# Side-chain replacements in a nanobody directed at a bacterial DUF2283 protein

An arginine on a helix of the target, a bacterial DUF2283 domain-containing protein, offers a binder both a positive charge and a long, greasy stem. The rest of the site consists largely of loops bearing prolines, hydrophobic side chains and a few charges. Every structure described here, and every gain, loss or tie, is a computational estimate rather than a measurement.

Target sequence: MRLLYDEHGDVLDVFFTEHESEVAKAGYELRKGIVLYLTAKMLPAQLTLVNYHRLTQLPAIHFDELAAHSGQIRKKLLRVVSTPPLSAILRIDPKTNYGHIMSPALLDVCVA

Starting nanobody: EVQLVESGGGLVQAGGSLRLSCVASGIDVEDYQLAWYRQPPGNERDWVATILSGSTYYADSVKGRFTVSRDNAKNTLYLQMNSLEPEDTATYYCWDLADDIWGQGTLVTVSS

Computed backbone of the complex, before any changes:
Amino acid sequence: MRLLYDEHGDVLDVFFTEHESEVAKAGYELRKGIVLYLTAKMLPAQLTLVNYHRLTQLPAIHFDELAAHSGQIRKKLLRVVSTPPLSAILRIDPKTNYGHIMSPALLDVCVA
Amino acid sequence: EVQLVESGGGLVQAGGSLRLSCVASGIDVEDYQLAWYRQPPGNERDWVATILSGSTYYADSVKGRFTVSRDNAKNTLYLQMNSLEPEDTATYYCWDLADDIWGQGTLVTVSS
């Protein structure tokens, strides 16, 4: 995976494909400031985290936009976020839709 | 129709090596997120390794010992397992995230 961090905006972009802008088909907001971009095959292309440092400090985050999805879209979104590599970044309880952002260690890797 | 068929399992002594294969049909392995999972006897399936768009990811318990790779011409995913330990004894499965399709599994037994 490839990481891009904007210190001025505190925005982390995580790219899972080599040509993310070319293969991403849709963006799914999981909550305000957290967007998951998927390819046409529903594979992770990119994850964008706005206010990244602030998000990592919160003990619990409600993924209210993820909670608002239903049916096959929700099933596919949950599958992507609950498996590696996404599950190393986001930890979400599918019953409550509460979770947290994993890692100061991920940020340390990103800055390097 | 997507199908995944694992092979290459068997009995091996501790410290030995084994290579598992997962032959795919109905998808091109180069275009999909594929993973290896394992189910130890009497336990749940545990994640082992993932390949996505040229990137590879590993569970901490197998880092440095296992390598996931693919051969696009043979449409096959591989798991090279080195320095095997009795704790690696499990049925090994390959998984297609996009379609949520599992293979039938191949048994690996590591004797002391």

Residues are numbered sequentially along each chain, not by an antibody scheme. In the starting model, the binder's CDR3 meets target Arg79 and Thr83, CDR1 reaches Lys41, Pro44 and Pro84, and CDR2 touches Met1, Thr17, Glu18, Pro44 and Pro85. Each trial makes one replacement in the binder and is compared with the parent, meaning the best design up to that point.

## Asp100 to Ser

Changing Asp100 to Ser in CDR3 is expected to hurt greatly. The aspartate lies against target Arg79 and forms a salt bridge with it, whereas the serine variant cannot be placed on the target with confidence. Serine is short and neutral, so loss of the charge pair is a likely cause.

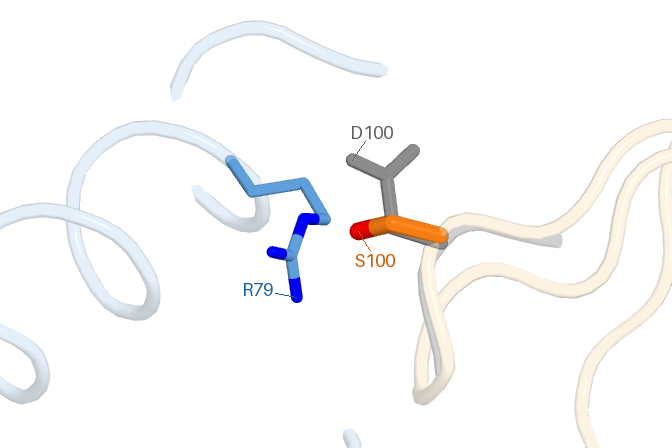
Asp100 to Ser near target Arg79, with the variant laid onto the parent's pose, the old side chain in gray, the new in orange and the target in blue. Dashes in these pictures mark polar contacts in a single prediction; the description keeps to bonds found in a majority of the models.

## Trp95 to Phe

Replacing Trp95 with Phe, also in CDR3, gives a design far inferior by the score. The indole rests against target Arg79 and Thr83, and with phenylalanine no reliable arrangement emerges. A single ring may offer too little surface to cover both residues.

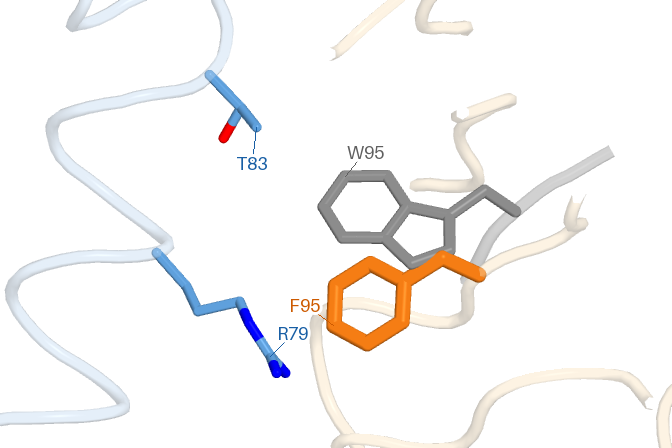
Trp95 to Phe, with target Arg79 and Thr83.

## Ala98 to Trp

Ala98 to Trp, in the same loop, is expected to hurt. Alanine only grazes target Lys41, Leu43 and Arg79. Tryptophan reaches Met42, Lys76 and Val80 and its backbone hydrogen-bonds to Arg79, while binder Leu97 gains contact with Val80. However, binder Tyr32 leaves Lys41. Accommodating the bulky ring may cost more than its new contacts return.

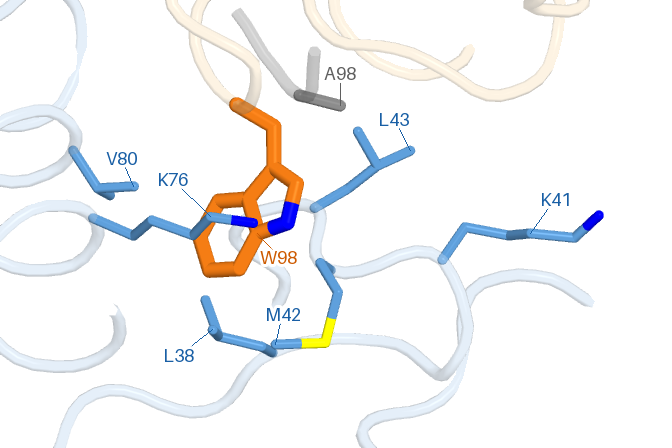
Ala98 to Trp, with target Lys41, Met42, Leu43, Lys76 and Val80.

## Tyr57 to Trp

In CDR2, Tyr57 to Trp is superior by the score and becomes the parent. Both rings lie against target Met1 and Pro85, but the tyrosine's hydrogen bond to the Met1 backbone is lost, as is the salt bridge from binder Asp31 to target Lys41. A broader ring could suit these nonpolar partners, although the contacts themselves do not explain the gain.

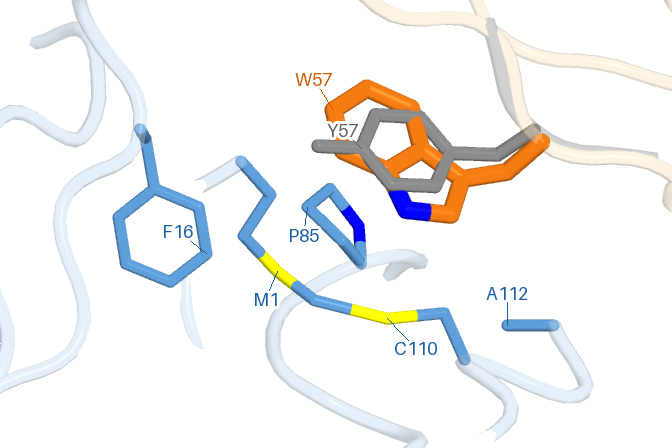
Tyr57 to Trp, with target Met1, Phe16 and Pro85.

## Leu52 to Tyr

The CDR2 replacement Leu52 to Tyr is expected to help, and it is carried forward alongside Trp57. Leucine touches only target Pro44. Tyrosine keeps that contact, extends to Phe16, Thr17 and Leu43, and hydrogen-bonds to the Pro44 backbone. The benefit probably comes from a ring that spans two stretches of target loop while also satisfying a polar backbone group.

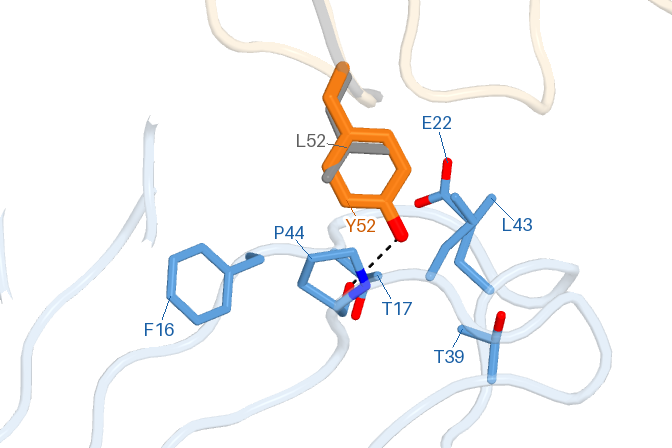
Leu52 to Tyr, with target Phe16, Thr17, Leu43 and Pro44.

## Asp100 to Gln

With Asp100 changed to Gln, the design is far inferior by the score. Glutamine still touches target Arg79, but a neutral hydrogen bond replaces the salt bridge. Binder Trp95 loses contact with Arg79, and binder Leu97 loses its backbone hydrogen bond to that residue while gaining contact with Leu43. Together with the serine result, this suggests that the negative charge holds Arg79 where the rest of CDR3 can engage it.

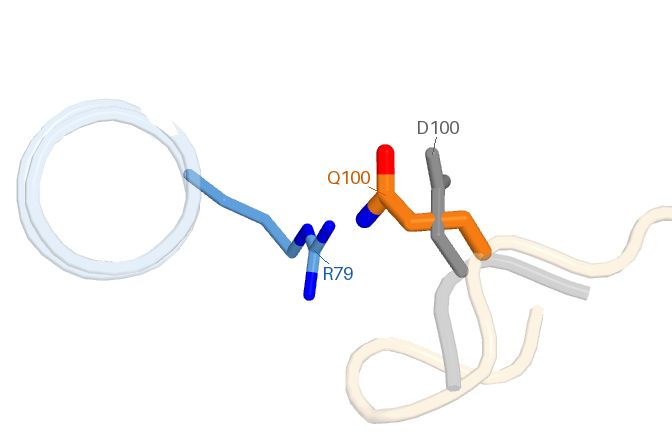
Asp100 to Gln, with target Arg79.

## Ser55 to Leu

Ser55 to Leu, in CDR2, is expected to hurt. Serine's hydrogen bond to the backbone of target Met1 gives way to nonpolar contacts with Met1 and Val111. Binder Leu97 picks up Val80, but binder Trp57 loses Met1. The leucine seems to compete with its aromatic neighbor for the same methionine, at the price of a polar contact.

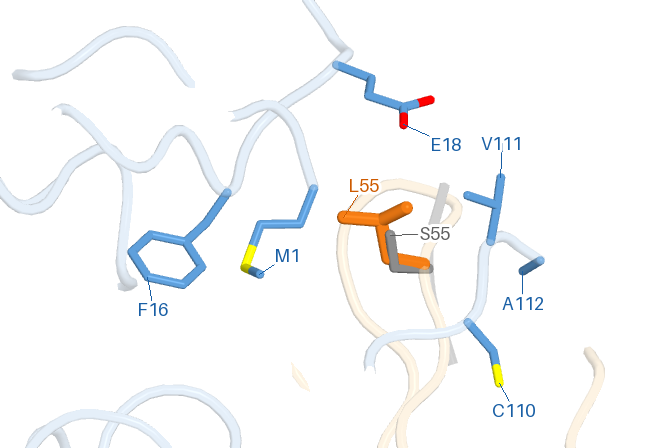
Ser55 to Leu, with target Met1, Phe16, Glu18 and Val111.

## Gln33 to Phe

Substituting Phe for Gln33 in CDR1 is superior by the score, so the parent now carries Phe33, Tyr52 and Trp57. Glutamine hydrogen-bonds to the backbone of target Pro84. Phenylalanine gives up that bond and settles among Leu43, Pro44, Thr83 and Pro85, while binder Leu97 adds contacts with Val80 and Thr83. This largely nonpolar patch appears to reward a flat hydrophobic ring more than a polar amide.

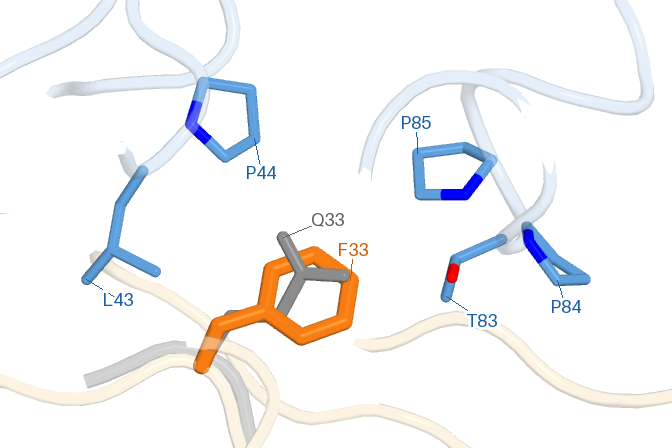
Gln33 to Phe, with target Leu43, Pro44, Thr83, Pro84 and Pro85.

## Leu97 to Tyr

Leu97 to Tyr, in CDR3, is expected to hurt severely. Leucine nestles against target Arg79, Val80 and Thr83, and its backbone hydrogen-bonds to Arg79. The tyrosine variant yields no trustworthy model of the complex, perhaps because a long, rigid ring cannot fit so close to the helix.

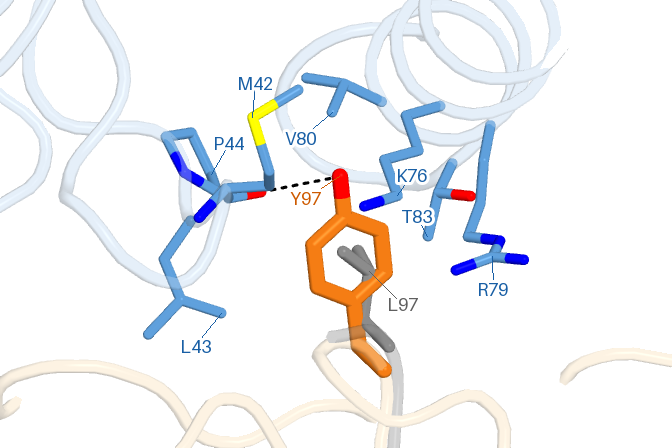
Leu97 to Tyr, with target Leu43, Arg79, Val80 and Thr83.

## Ser53 to Gly

By the score, Ser53 to Gly in CDR2 is inferior. Serine hydrogen-bonds to target Glu22 and to the backbone of Glu18, whereas glycine merely brushes Phe16 and Glu18. Binder Asp31 also ends up close to the like-charged Glu22. The penalty plausibly reflects the lost bonds and this repulsion, and glycine may loosen the loop as well.

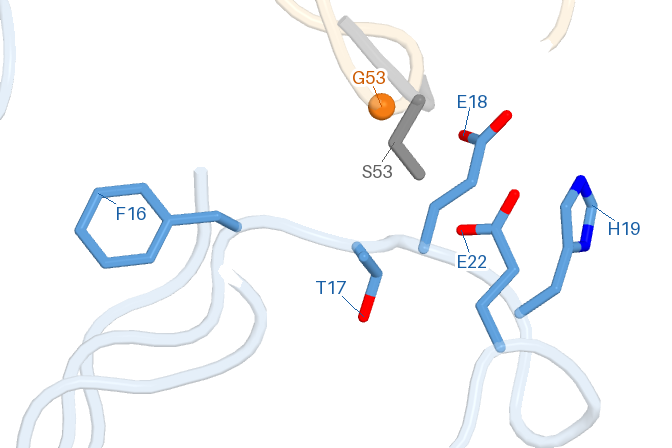
Ser53 to Gly, with target Phe16, Glu18 and Glu22.

## Leu97 to Trp

Changing Leu97 to Trp leaves the design far inferior by the score. In place of leucine's fit against target Arg79, Val80 and Thr83, the binder's position becomes uncertain. Tryptophan and tyrosine differ in shape and polarity, so their shared bulk is the simplest explanation.

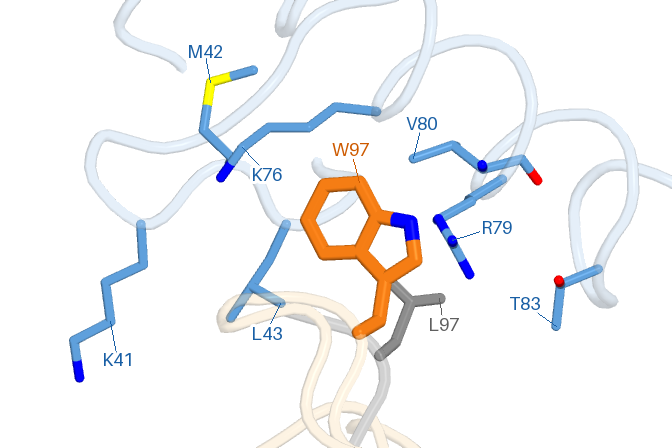
Leu97 to Trp, with target Leu43, Arg79, Val80 and Thr83.

## Tyr52 to His

A large penalty is expected from Tyr52 to His. Histidine retains the hydrogen bond to the backbone of target Pro44 and still touches Phe16 and Leu43, but it no longer lies against Thr17 or Pro44. The bond alone is evidently insufficient. As the comparison with leucine also suggests, this position seems to need tyrosine's broad coverage.

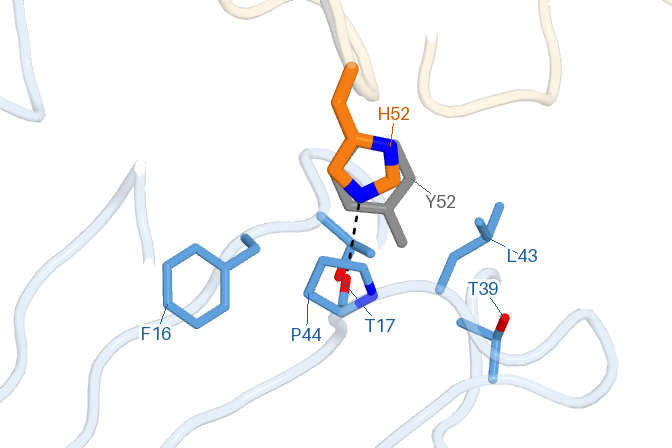
Tyr52 to His, with target Phe16, Thr17, Leu43 and Pro44.

## Leu97 to Ala

Leu97 to Ala is expected to hurt a great deal. The backbone hydrogen bond to target Arg79 survives, but the nonpolar contacts with Arg79, Val80 and Thr83 all disappear. Since both larger and smaller residues fare badly, the position appears to call for a medium-sized hydrophobic side chain that fills the space without crowding it.

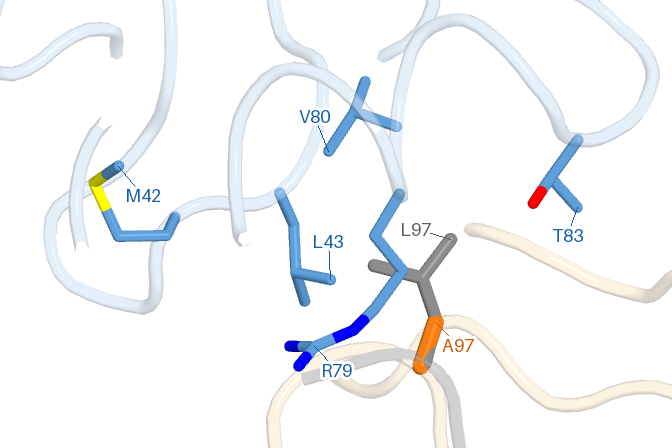
Leu97 to Ala, with target Arg79, Val80 and Thr83.

## Trp57 to Tyr

Reverting Trp57 to Tyr is about even by the score, and the parent keeps Trp57. Tyrosine touches target Met1 and Pro85 as tryptophan does, and restores the hydrogen bond to the Met1 backbone. Binder Leu97 trades Val80 for Leu43. Tryptophan's earlier advantage is not apparent with Phe33 and Tyr52 present, so it may depend on the surrounding sequence.

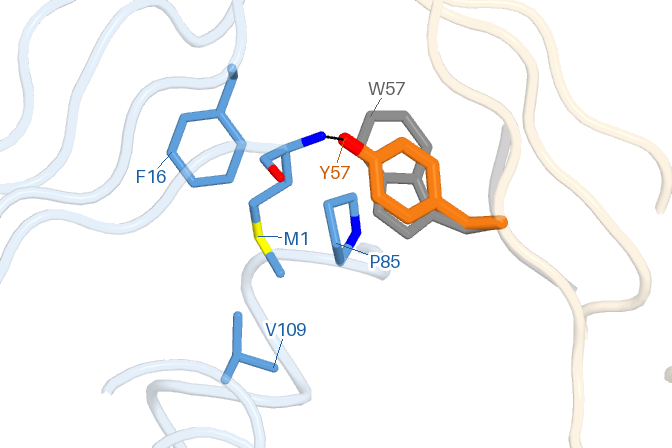
Trp57 to Tyr, with target Met1, Phe16 and Pro85.

## Phe33 to His

Phe33 to His is inferior by the score. Histidine keeps target Thr83 and hydrogen-bonds to the Pro84 backbone, as glutamine does, but loses Leu43, Pro44 and Pro85. CDR2 also rearranges its contacts. Binder Tyr52 exchanges Phe16 and Thr17 for Pro85, binder Ser53 exchanges its bond to Glu22 for one to the Phe16 backbone, and binder Thr50 meets Pro84. The smaller, polar ring probably fills the patch too poorly.

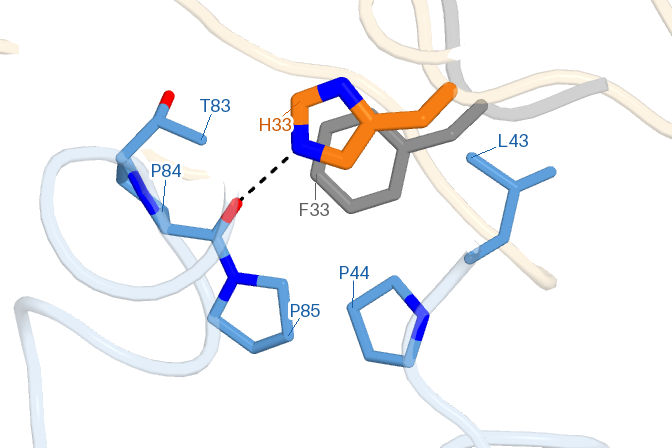
Phe33 to His, with target Leu43, Pro44, Thr83, Pro84 and Pro85.

## Trp95 to Ser

Replacing Trp95 with Ser is expected to hurt heavily. Without the indole against target Arg79 and Thr83, the complex has no dependable predicted geometry. That neither a smaller ring nor a small polar group substitutes points to a need for tryptophan's wide, flat face.

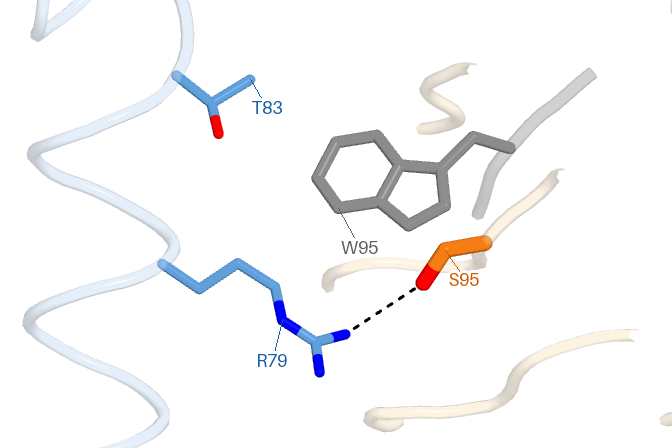
Trp95 to Ser, with target Arg79 and Thr83.

## Phe33 to Val

Phe33 to Val is expected to hurt. Valine remains against target Leu43 and Pro44 but falls short of Thr83 and Pro85. Binder Tyr52 loses Thr17 and Leu43 and gains Pro85, while binder Thr50 and Ser53 change partners as in the histidine variant. Hydrophobicity alone seems insufficient if the side chain cannot span the patch.

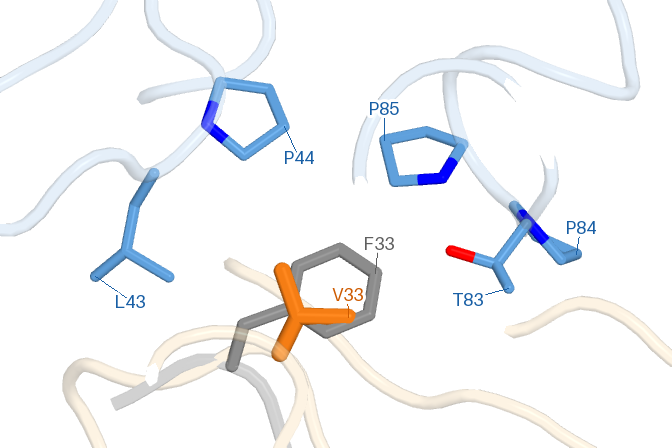
Phe33 to Val, with target Leu43, Pro44, Thr83 and Pro85.

## Phe33 to Ile

The Phe33 to Ile variant is far inferior by the score. Like valine, isoleucine reaches only target Leu43 and Pro44. Binder Tyr52 swaps Thr17 for Pro85, and binder Thr50 and Ser53 shift in the same way as before. The contacts do not show why the penalty exceeds valine's, but these recurring shifts suggest that phenylalanine also helps position CDR2.

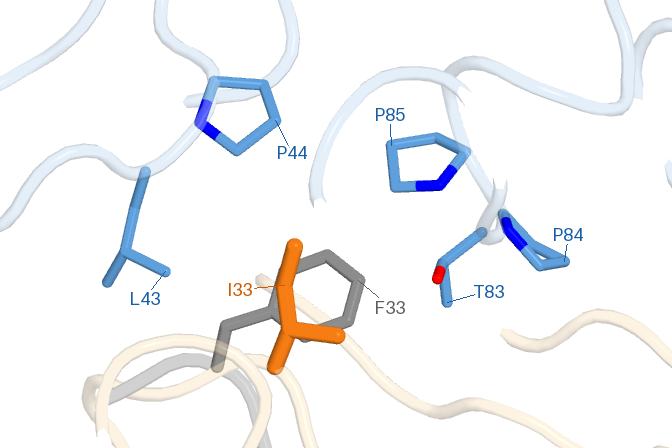
Phe33 to Ile, with target Leu43, Pro44, Thr83 and Pro85.

## The resulting design

The best design overall combines Gln33 to Phe, Leu52 to Tyr and Tyr57 to Trp. It is far superior to the starting nanobody by the score, and its interface is predicted with confidence, although whether it binds is unknown.

Final nanobody: EVQLVESGGGLVQAGGSLRLSCVASGIDVEDYFLAWYRQPPGNERDWVATIYSGSTWYADSVKGRFTVSRDNAKNTLYLQMNSLEPEDTATYYCWDLADDIWGQGTLVTVSS

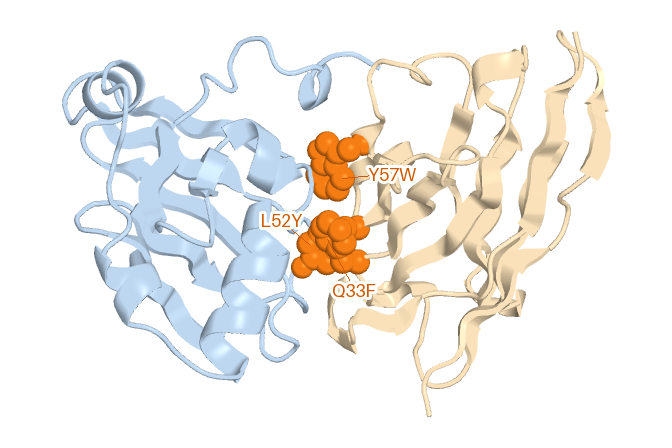
The whole final complex, with the target in pale blue, the binder in pale orange and the side chains that differ from the start as orange spheres.

## What the target asks of a binder

The predictions favor a closely fitted CDR3 around target Arg79. Binder Asp100 supplies the opposite charge, Trp95 a broad ring against Arg79 and Thr83, and Leu97 a medium-sized aliphatic group against Arg79, Val80 and Thr83. They argue against neutralizing position 100, shrinking position 95, making position 97 much larger or smaller, or putting tryptophan in place of Ala98.

Around target Leu43 and Pro44, the models prefer aromatic residues that bridge to other parts of the site. Binder Phe33 reaches across to Thr83 and Pro85, and Tyr52 reaches Phe16 and Thr17 while hydrogen-bonding to the Pro44 backbone. Histidine and the aliphatic residues tried at these positions are disfavored. Against target Met1 and Pro85, tryptophan and tyrosine at binder position 57 serve about equally in the final background.

Near target Met1, Glu18 and Glu22, the predictions favor keeping the small hydrogen-bonding serines at binder positions 53 and 55, avoiding glycine at the former and leucine at the latter. Across the site, added bulk is expected to help where it fills space without displacing the contacts of its neighbors.